# Mutating a helical minibinder against a Clytia hemisphaerica protein

The site on this target, a cnidarian restricted protein from Clytia hemisphaerica, mixes several kinds of chemistry. Nonpolar target residues such as M6, L66, I73 and L84 lie among the acidic E62 and D63 and polar loop residues such as T7 and N8. A binder must cover the hydrocarbon without burying polar groups that lack a partner. All structures and binding effects here are computed predictions, not experimental measurements.

Target sequence: KSVELMTNTGVKVMTTTMAQAKVCKSAGQAVTYLMKRMYTLQRLANSTLSETSELGYEQLPEDETLAIQGFAICTLRNADGNLLTNAYLNHLMHSVCGQARFYLLNNKKWKVKLEEGRMR

Starting binder, 68 residues: QSELERAAQEVFRQAKERIRRRAAAAGGDDSDEDVQRRIRRALRRILNRLLEIRRGRVDISSLFSLLD

Backbone model:
């Protein structure tokens, strides 16, 4: 069963993913968790948020990255609100992609399981 | 669902409707890349306003000014 991560965006996640993301303590935890649930390790490792990449990375679907950011902005309840900027949210998402590259190069696996049936 | 979430969602819903209405009047449809670009821009504007609301610079009602 799925719900929109942010209503009217068309971006859906499983209800279990939404519930877990809502109890994260920080924007970093929530963004990281959502990305690991929504995209395979390999997809993240070959991705960027930038429209262009000299290294051949593909831009993550902007509708999805914006929905993740909107979710984080609306649901964060801790002191991180004073640190939230566009640059910080983009940094968090880029950092997950970089972490994925490191894991892939070192033949490691995430502990967080991809959403069942997700094709990304 | 928080008051902030509801306001943001409603403003985005209305912004999408206005963009689609204008495109339909000009003979376009939702698959038009320009329409999708405008919808994404509207969402970015909403996110930027949400950040300002979270910082206490403006209140929630300011989201609705994005529809002008």
């Amino acid at each position: 069963k799925s719900v929109e991560l942010m209503t009217n965006t068309g971006v859906k996640v499983m209800t279990t993913t939404m519930a877990q993301a809502k109890v994260c303590k920080s924007a970093g935890q929530a963004v990281t968790y959502l990305m690991k649930r929504m995209y395979t390790l390999q997809r993240l490792a070959n991705s960027t948020l930038s429209e262009t990449s000299e290294l051949g990375y593909e831009q993550l679907p902007e509708d999805e990255t914006l929905a993740i950011q909107g979710f984080a902005i609306c649901t964060l309840r801790n002191a991180d609100g004073n640190l939230l900027t566009n640059a910080y949210l983009n940094h968090l998402m880029h950092s997950v992609c970089g972490q994925a590259r490191f894991y892939l190069l070192n033949n490691k696996k995430w502990k967080v399981k991809l959403e069942e049936g997700r094709m990304r | 669902q928080s008051e902030l979430e509801r306001a943001a969602q409603e403003v985005f819903r209305q912004a999408k409707e206005r963009i689609r209405r204008r495109a339909a009047a000009a003979g376009g449809d939702d698959s038009d890349e320009d329409v999708q670009r405008r919808i994404r821009r509207a969402l970015r504007r909403i996110l930027n306003r949400l950040l300002e609301i979270r910082r206490g610079r403006v209140d929630i009602s300011s989201l609705f000014s994005l529809l002008d």

Binder helix 1 meets target residues 7 to 9 and C74, while helix 2 runs from target E62 past I73 to N86. Each trial is compared with the baseline, the best design up to that point.

## Trial 1: L43V and R54I

Together, L43V and R54I in helix 2 rank far lower, and the baseline stays. Binder L43 rests against target M6 and L66, and R54 hydrogen-bonds to the backbone of target I73 and L76. Valine has less reach, and isoleucine cannot form side-chain hydrogen bonds. The mutant has no reliably predicted position on the target, and the two effects cannot be separated.

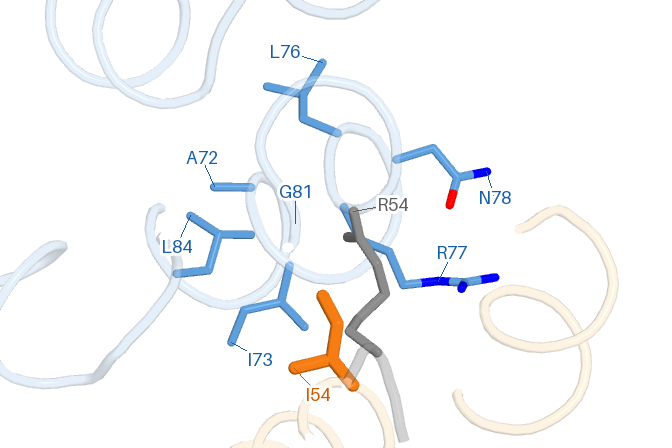
R54I near target I73, L76, R77 and L84, with the old side chain gray, the new one orange and target residues blue. In every panel, a dashed line is a polar contact in that particular model; only those that persist from model to model count as bonds in the text.

## Trial 2: L51F

L51F ranks far worse and is discarded. The helix 2 leucine fits against target I73, L84, T85 and N86, whereas phenylalanine yields no dependable model of the complex. Both are hydrophobic, which suggests that the larger, rigid ring has the wrong shape for this space.

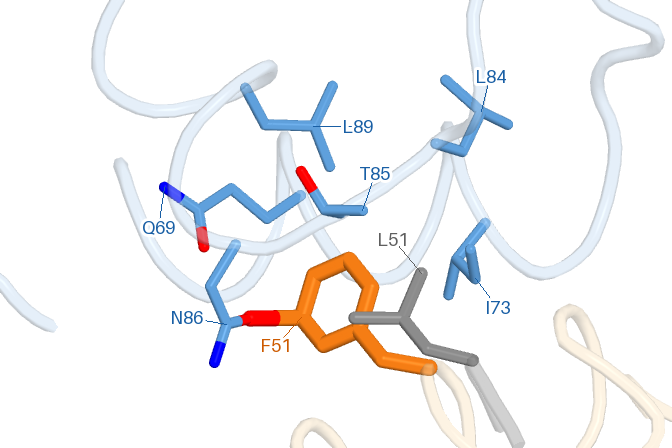
L51F with target I73, L84, T85 and N86.

## Trial 3: Q9R

Q9R, in helix 1, comes out behind in the prediction and is dropped. Glutamine both touches target T7 and hydrogen-bonds to it, while arginine keeps only the touch. A long, charged side chain may be a poor match for this small, neutral partner.

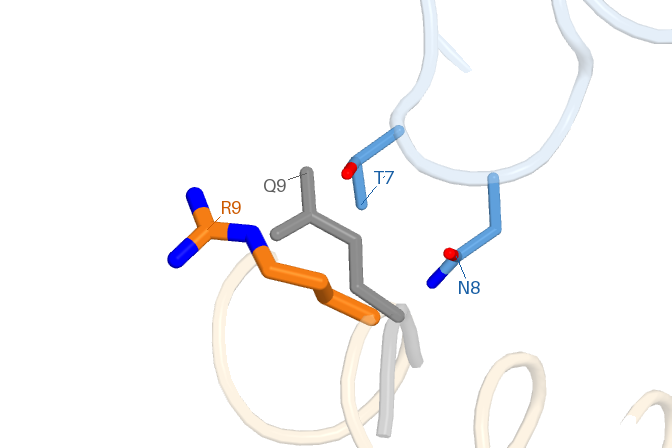
Q9R beside target T7 and N8.

## Trial 4: Q9V

Q9V is predicted to strengthen binding and enters the baseline. Like arginine, valine gives up the hydrogen bond and stays against target T7, so the loss of that bond alone cannot explain the previous result. A compact nonpolar side chain plausibly covers the threonine at less cost in lost hydration and flexibility.

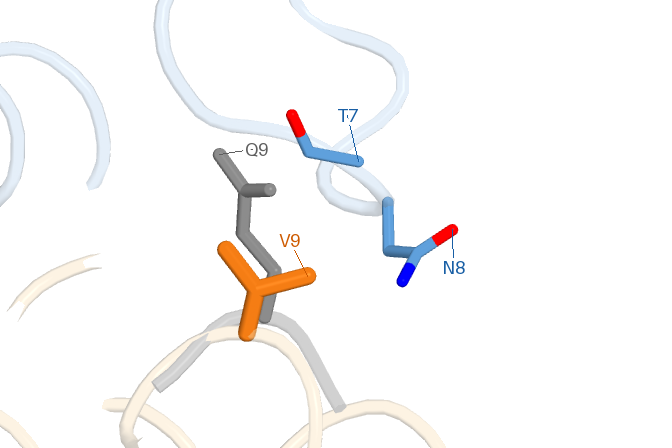
Q9V beside target T7 and N8.

## Trial 5: F12T and R44N

The pairing of F12T with R44N ranks far lower and is not kept. In the baseline, F12 of helix 1 lies over target N8 and T9, while R44 of helix 2 forms a salt bridge with target E62 and leans on L66. Both replacements are shorter, and one removes a charge. The mutant cannot be placed with confidence, and neither mutation can be blamed individually.

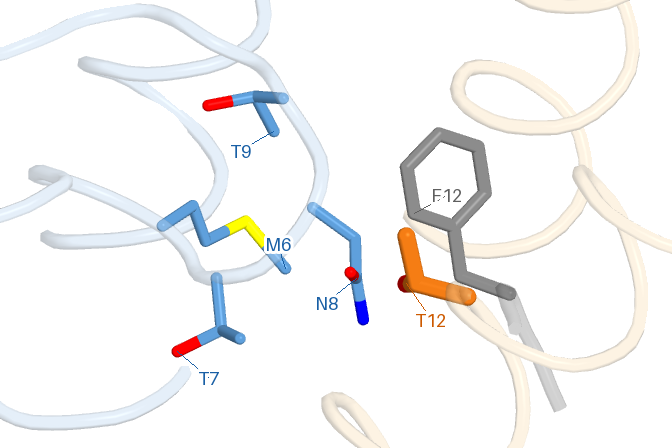
F12T with target M6, T7, N8 and T9.

## Trial 6: R20L

R20L ranks higher and is carried forward. Neither side chain at this helix 1 position touches the target consistently, so contacts do not explain the gain. An effect on the binder's own fold or charge is possible.

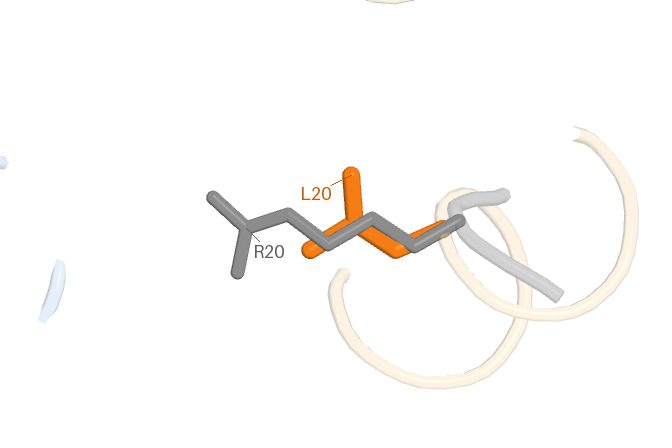
R20L, with no target residue close enough to be drawn.

## Trial 7: F12Y

With F12Y, the design falls far behind in the prediction, and phenylalanine stays. Tyrosine still lies against target N8 and T9, but on the other helix binder N48 loses its hydrogen bond to target N86. The added hydroxyl may be hard to accommodate and may shift the binder, although the contacts do not fully account for so large a drop.

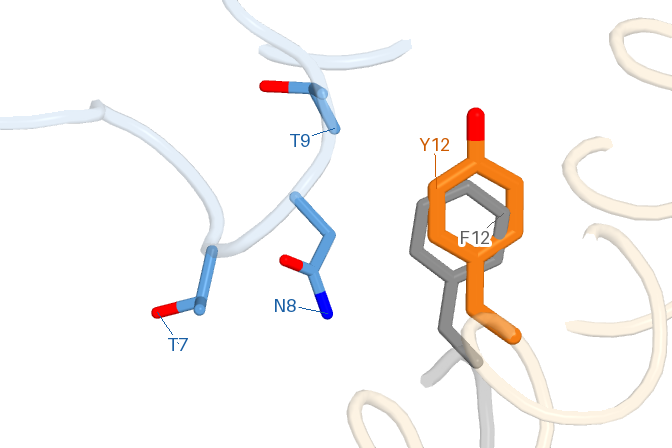
F12Y with target T7, N8 and T9.

## Trial 8: L47F

L47F ranks far worse, leaving the baseline unchanged. Binder L47 sits on helix 2 against target L66, Q69, G70 and I73, and no trustworthy bound arrangement emerges with phenylalanine. Target G70 has no side chain and allows a close approach, which an aromatic ring probably obstructs.

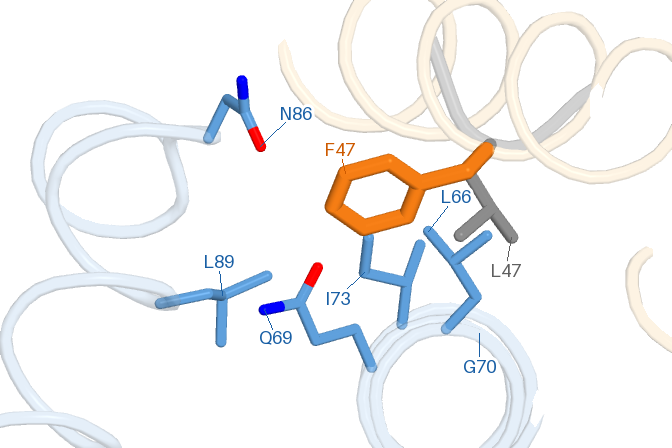
L47F among target L66, Q69, G70 and I73.

## Trial 9: N48D

N48D ranks about level with the baseline and is not adopted. The helix 2 asparagine hydrogen-bonds to target N86, whereas the similarly sized but charged aspartate only grazes it. That bond appears dispensable, so its loss is unlikely to be the main problem with F12Y.

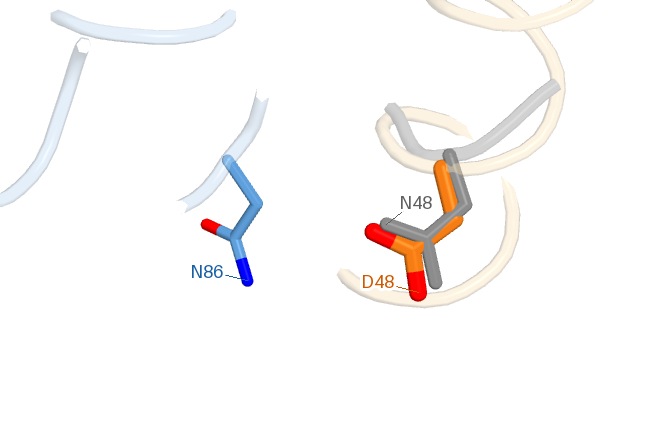
N48D beside target N86.

## Trial 10: Q1P and L50A

Q1P with L50A comes out far ahead in the prediction, and both join the baseline. At the binder's N-terminus, Q1 touches target T75 and hydrogen-bonds to its backbone, while proline merely brushes target R77. In helix 2, the close contact of L50 with target I73 and C74 becomes marginal with alanine.

Contacts also shift elsewhere. Binder E5 now touches and hydrogen-bonds to target T75, and binder L47 reaches target M6. Binder L43 and L47 lose target L66, and binder L51 loses target N86. The binder seems to settle into a better seat, perhaps through reduced bulk at position 50 or a stiffer terminus, but neither mutation can take the credit alone.

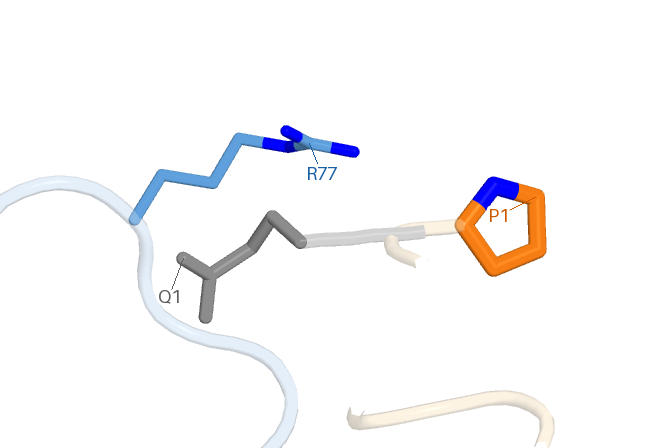
Q1P near target R77, with the old binder laid onto the new pose.

## Trial 11: F12L

F12L leaves the ranking essentially unchanged, so F12 remains. Leucine retains target N8 but loses T9. Meanwhile, binder V9 gains a backbone hydrogen bond to target N8, binder K16 moves against N8, and binder L43 regains target L66. These gains may offset the smaller side chain. Given the tyrosine result, nonpolar character seems to matter more here than aromaticity.

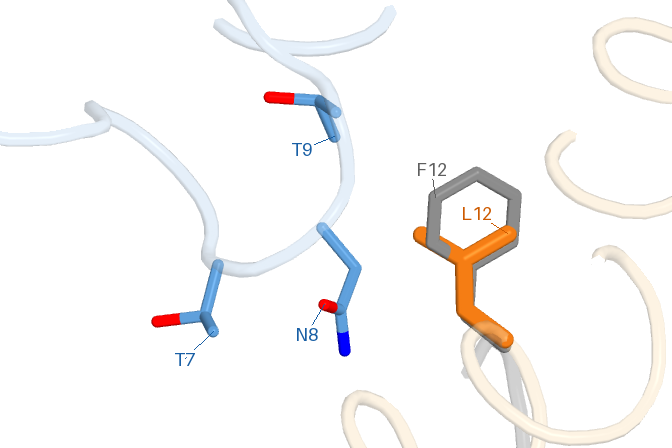
F12L with target T7, N8 and T9.

## Trial 12: R54W

R54W is predicted to weaken binding and is set aside. In this baseline, arginine hydrogen-bonds to the backbone of target I73 and A79 and lies along I73 and L84. Tryptophan keeps only the bond to I73. Its rigid ring probably cannot reproduce arginine's combination of a flexible stem and a tip rich in hydrogen-bond donors.

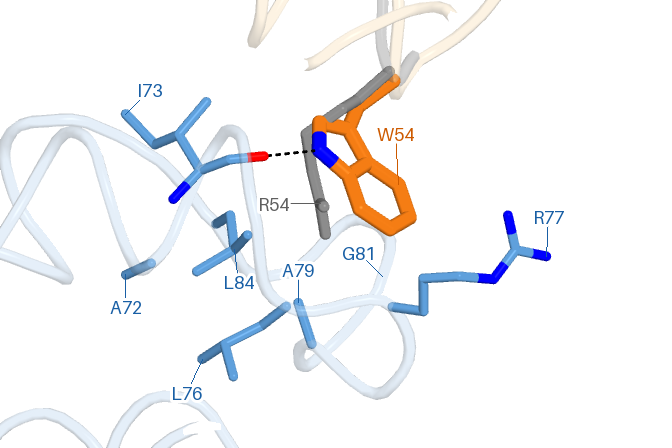
R54W with target I73, A79, G81 and L84.

## Trial 13: R44Q

The ranking holds about steady with R44Q, which is not retained. Binder R44 now rests on target L66 and hydrogen-bonds to Q69 and N86, having lost its earlier salt bridge. Glutamine makes only faint contact with target L66 and N86, suggesting that arginine's interactions add little net benefit in this pose.

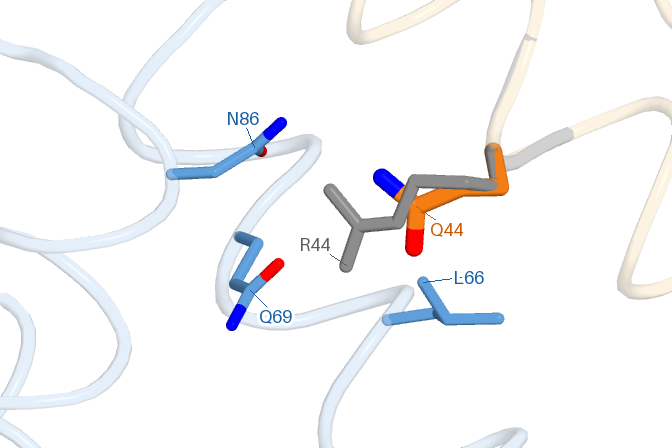
R44Q with target L66, Q69 and N86.

## Trial 14: L43S

L43S ranks lower, and leucine is kept. Binder L43 contacts target M6, whereas serine only skims target L66, and binder L47 loses M6 as well. A small polar residue likely leaves the methionine poorly covered. The shorter valine in trial 1 fits this reading, though it is not tested alone.

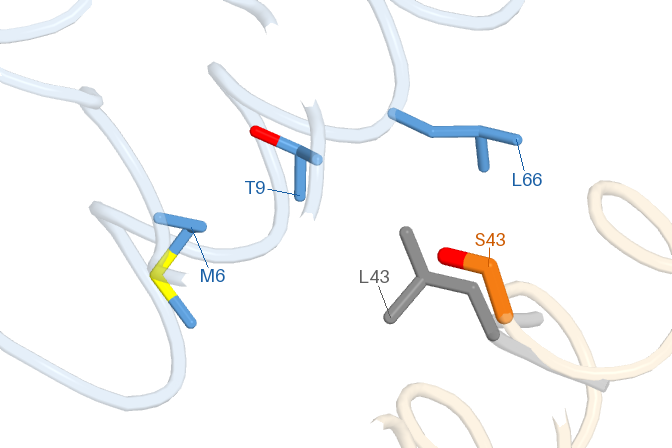
L43S with target M6, T9 and L66.

## Trial 15: R40M

R40M comes out neither ahead nor behind, and the baseline stands. On helix 2, methionine preserves arginine's contacts with target E62, D63 and L66 but not the salt bridge to E62. Binder L43 gains target L66, while binder R44 loses it and binder L47 loses target Q69. A long side chain may be enough here, even without a charge.

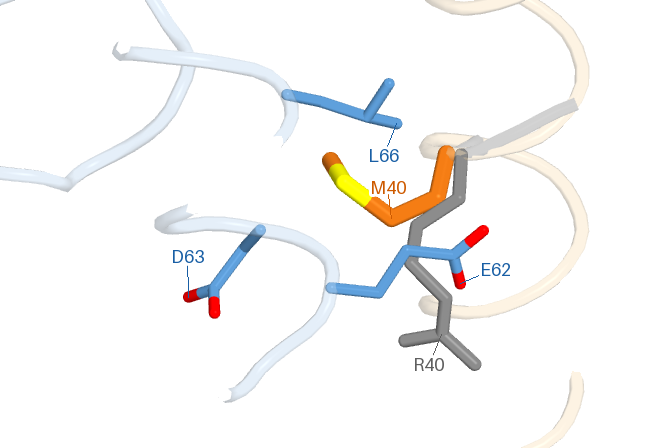
R40M with target E62, D63 and L66.

## Trial 16: A50V

A50V ranks about the same and is not taken up. Valine restores the close contact with target I73 and C74 that alanine mostly lacks, and binder L43 gains target L66. Against this, binder R44, L47 and L51 lose target L66, Q69 and T85, respectively. Filling this space appears to trade some contacts for others.

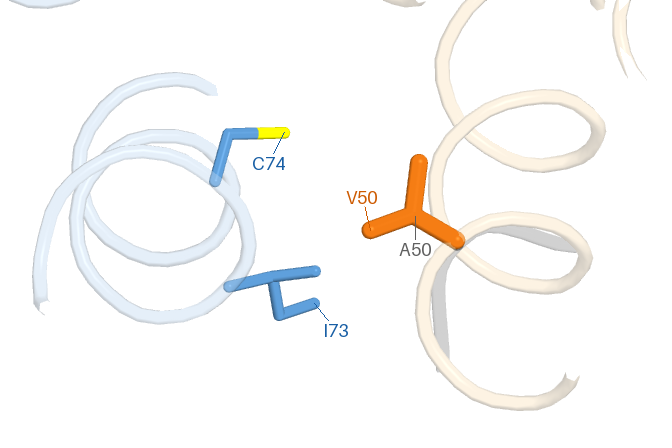
A50V beside target I73 and C74.

## Trial 17: A8V

A8V makes no clear difference to the ranking, so alanine stays. The helix 1 alanine lies just within reach of target M6 and C74. Valine meets C74 more fully, but binder L47 loses target Q69, and the added hydrocarbon brings no evident net gain.

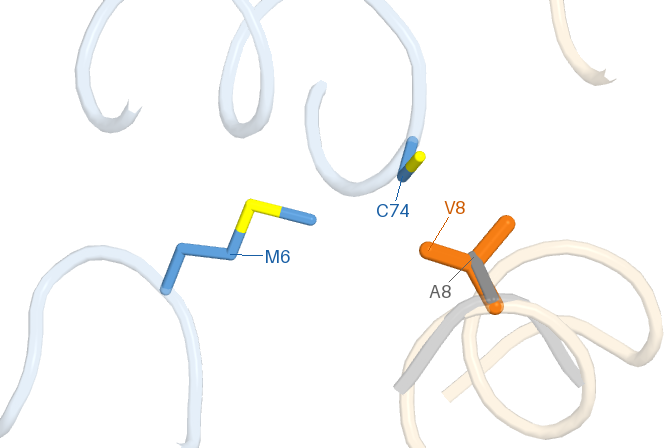
A8V with target M6 and C74.

## The final design

The best design comes from trial 10 and carries Q1P, Q9V, R20L and L50A. It ranks far higher than the start, and its interface is predicted with confidence.

Final sequence: PSELERAAVEVFRQAKERILRRAAAAGGDDSDEDVQRRIRRALRRILNRALEIRRGRVDISSLFSLLD

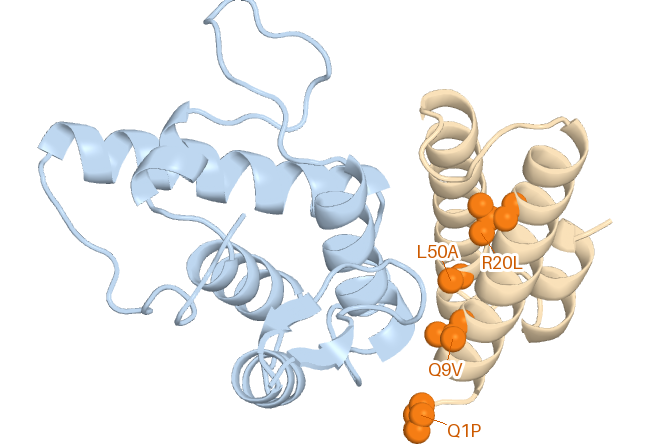
The final complex, with the target pale blue, the binder pale orange and side chains that differ from the start as orange spheres.

## What this target wants from a binder

The predictions favor leucines at binder positions 43, 47 and 51, covering target M6, G70, I73 and L84. They disfavor phenylalanine at 47 or 51 and serine at 43. Position 54 does best with arginine, which reaches the target backbone at I73 and A79, rather than tryptophan.

On helix 1, the predictions favor compact valine over glutamine or arginine at position 9, opposite target T7. Position 12 accepts phenylalanine or leucine against target N8, while tyrosine is one to avoid. Proline at 1 and alanine at 50 are favored as a pair, and leucine at 20 helps without a steady target contact.

Binder positions 40, 44 and 48 each tolerate losing their salt bridge or hydrogen bonds, and valine at 8 or 50 adds contact without predicted benefit. Overall, the predictions favor well-fitted nonpolar side chains and an arginine that binds the target backbone over extra bulk.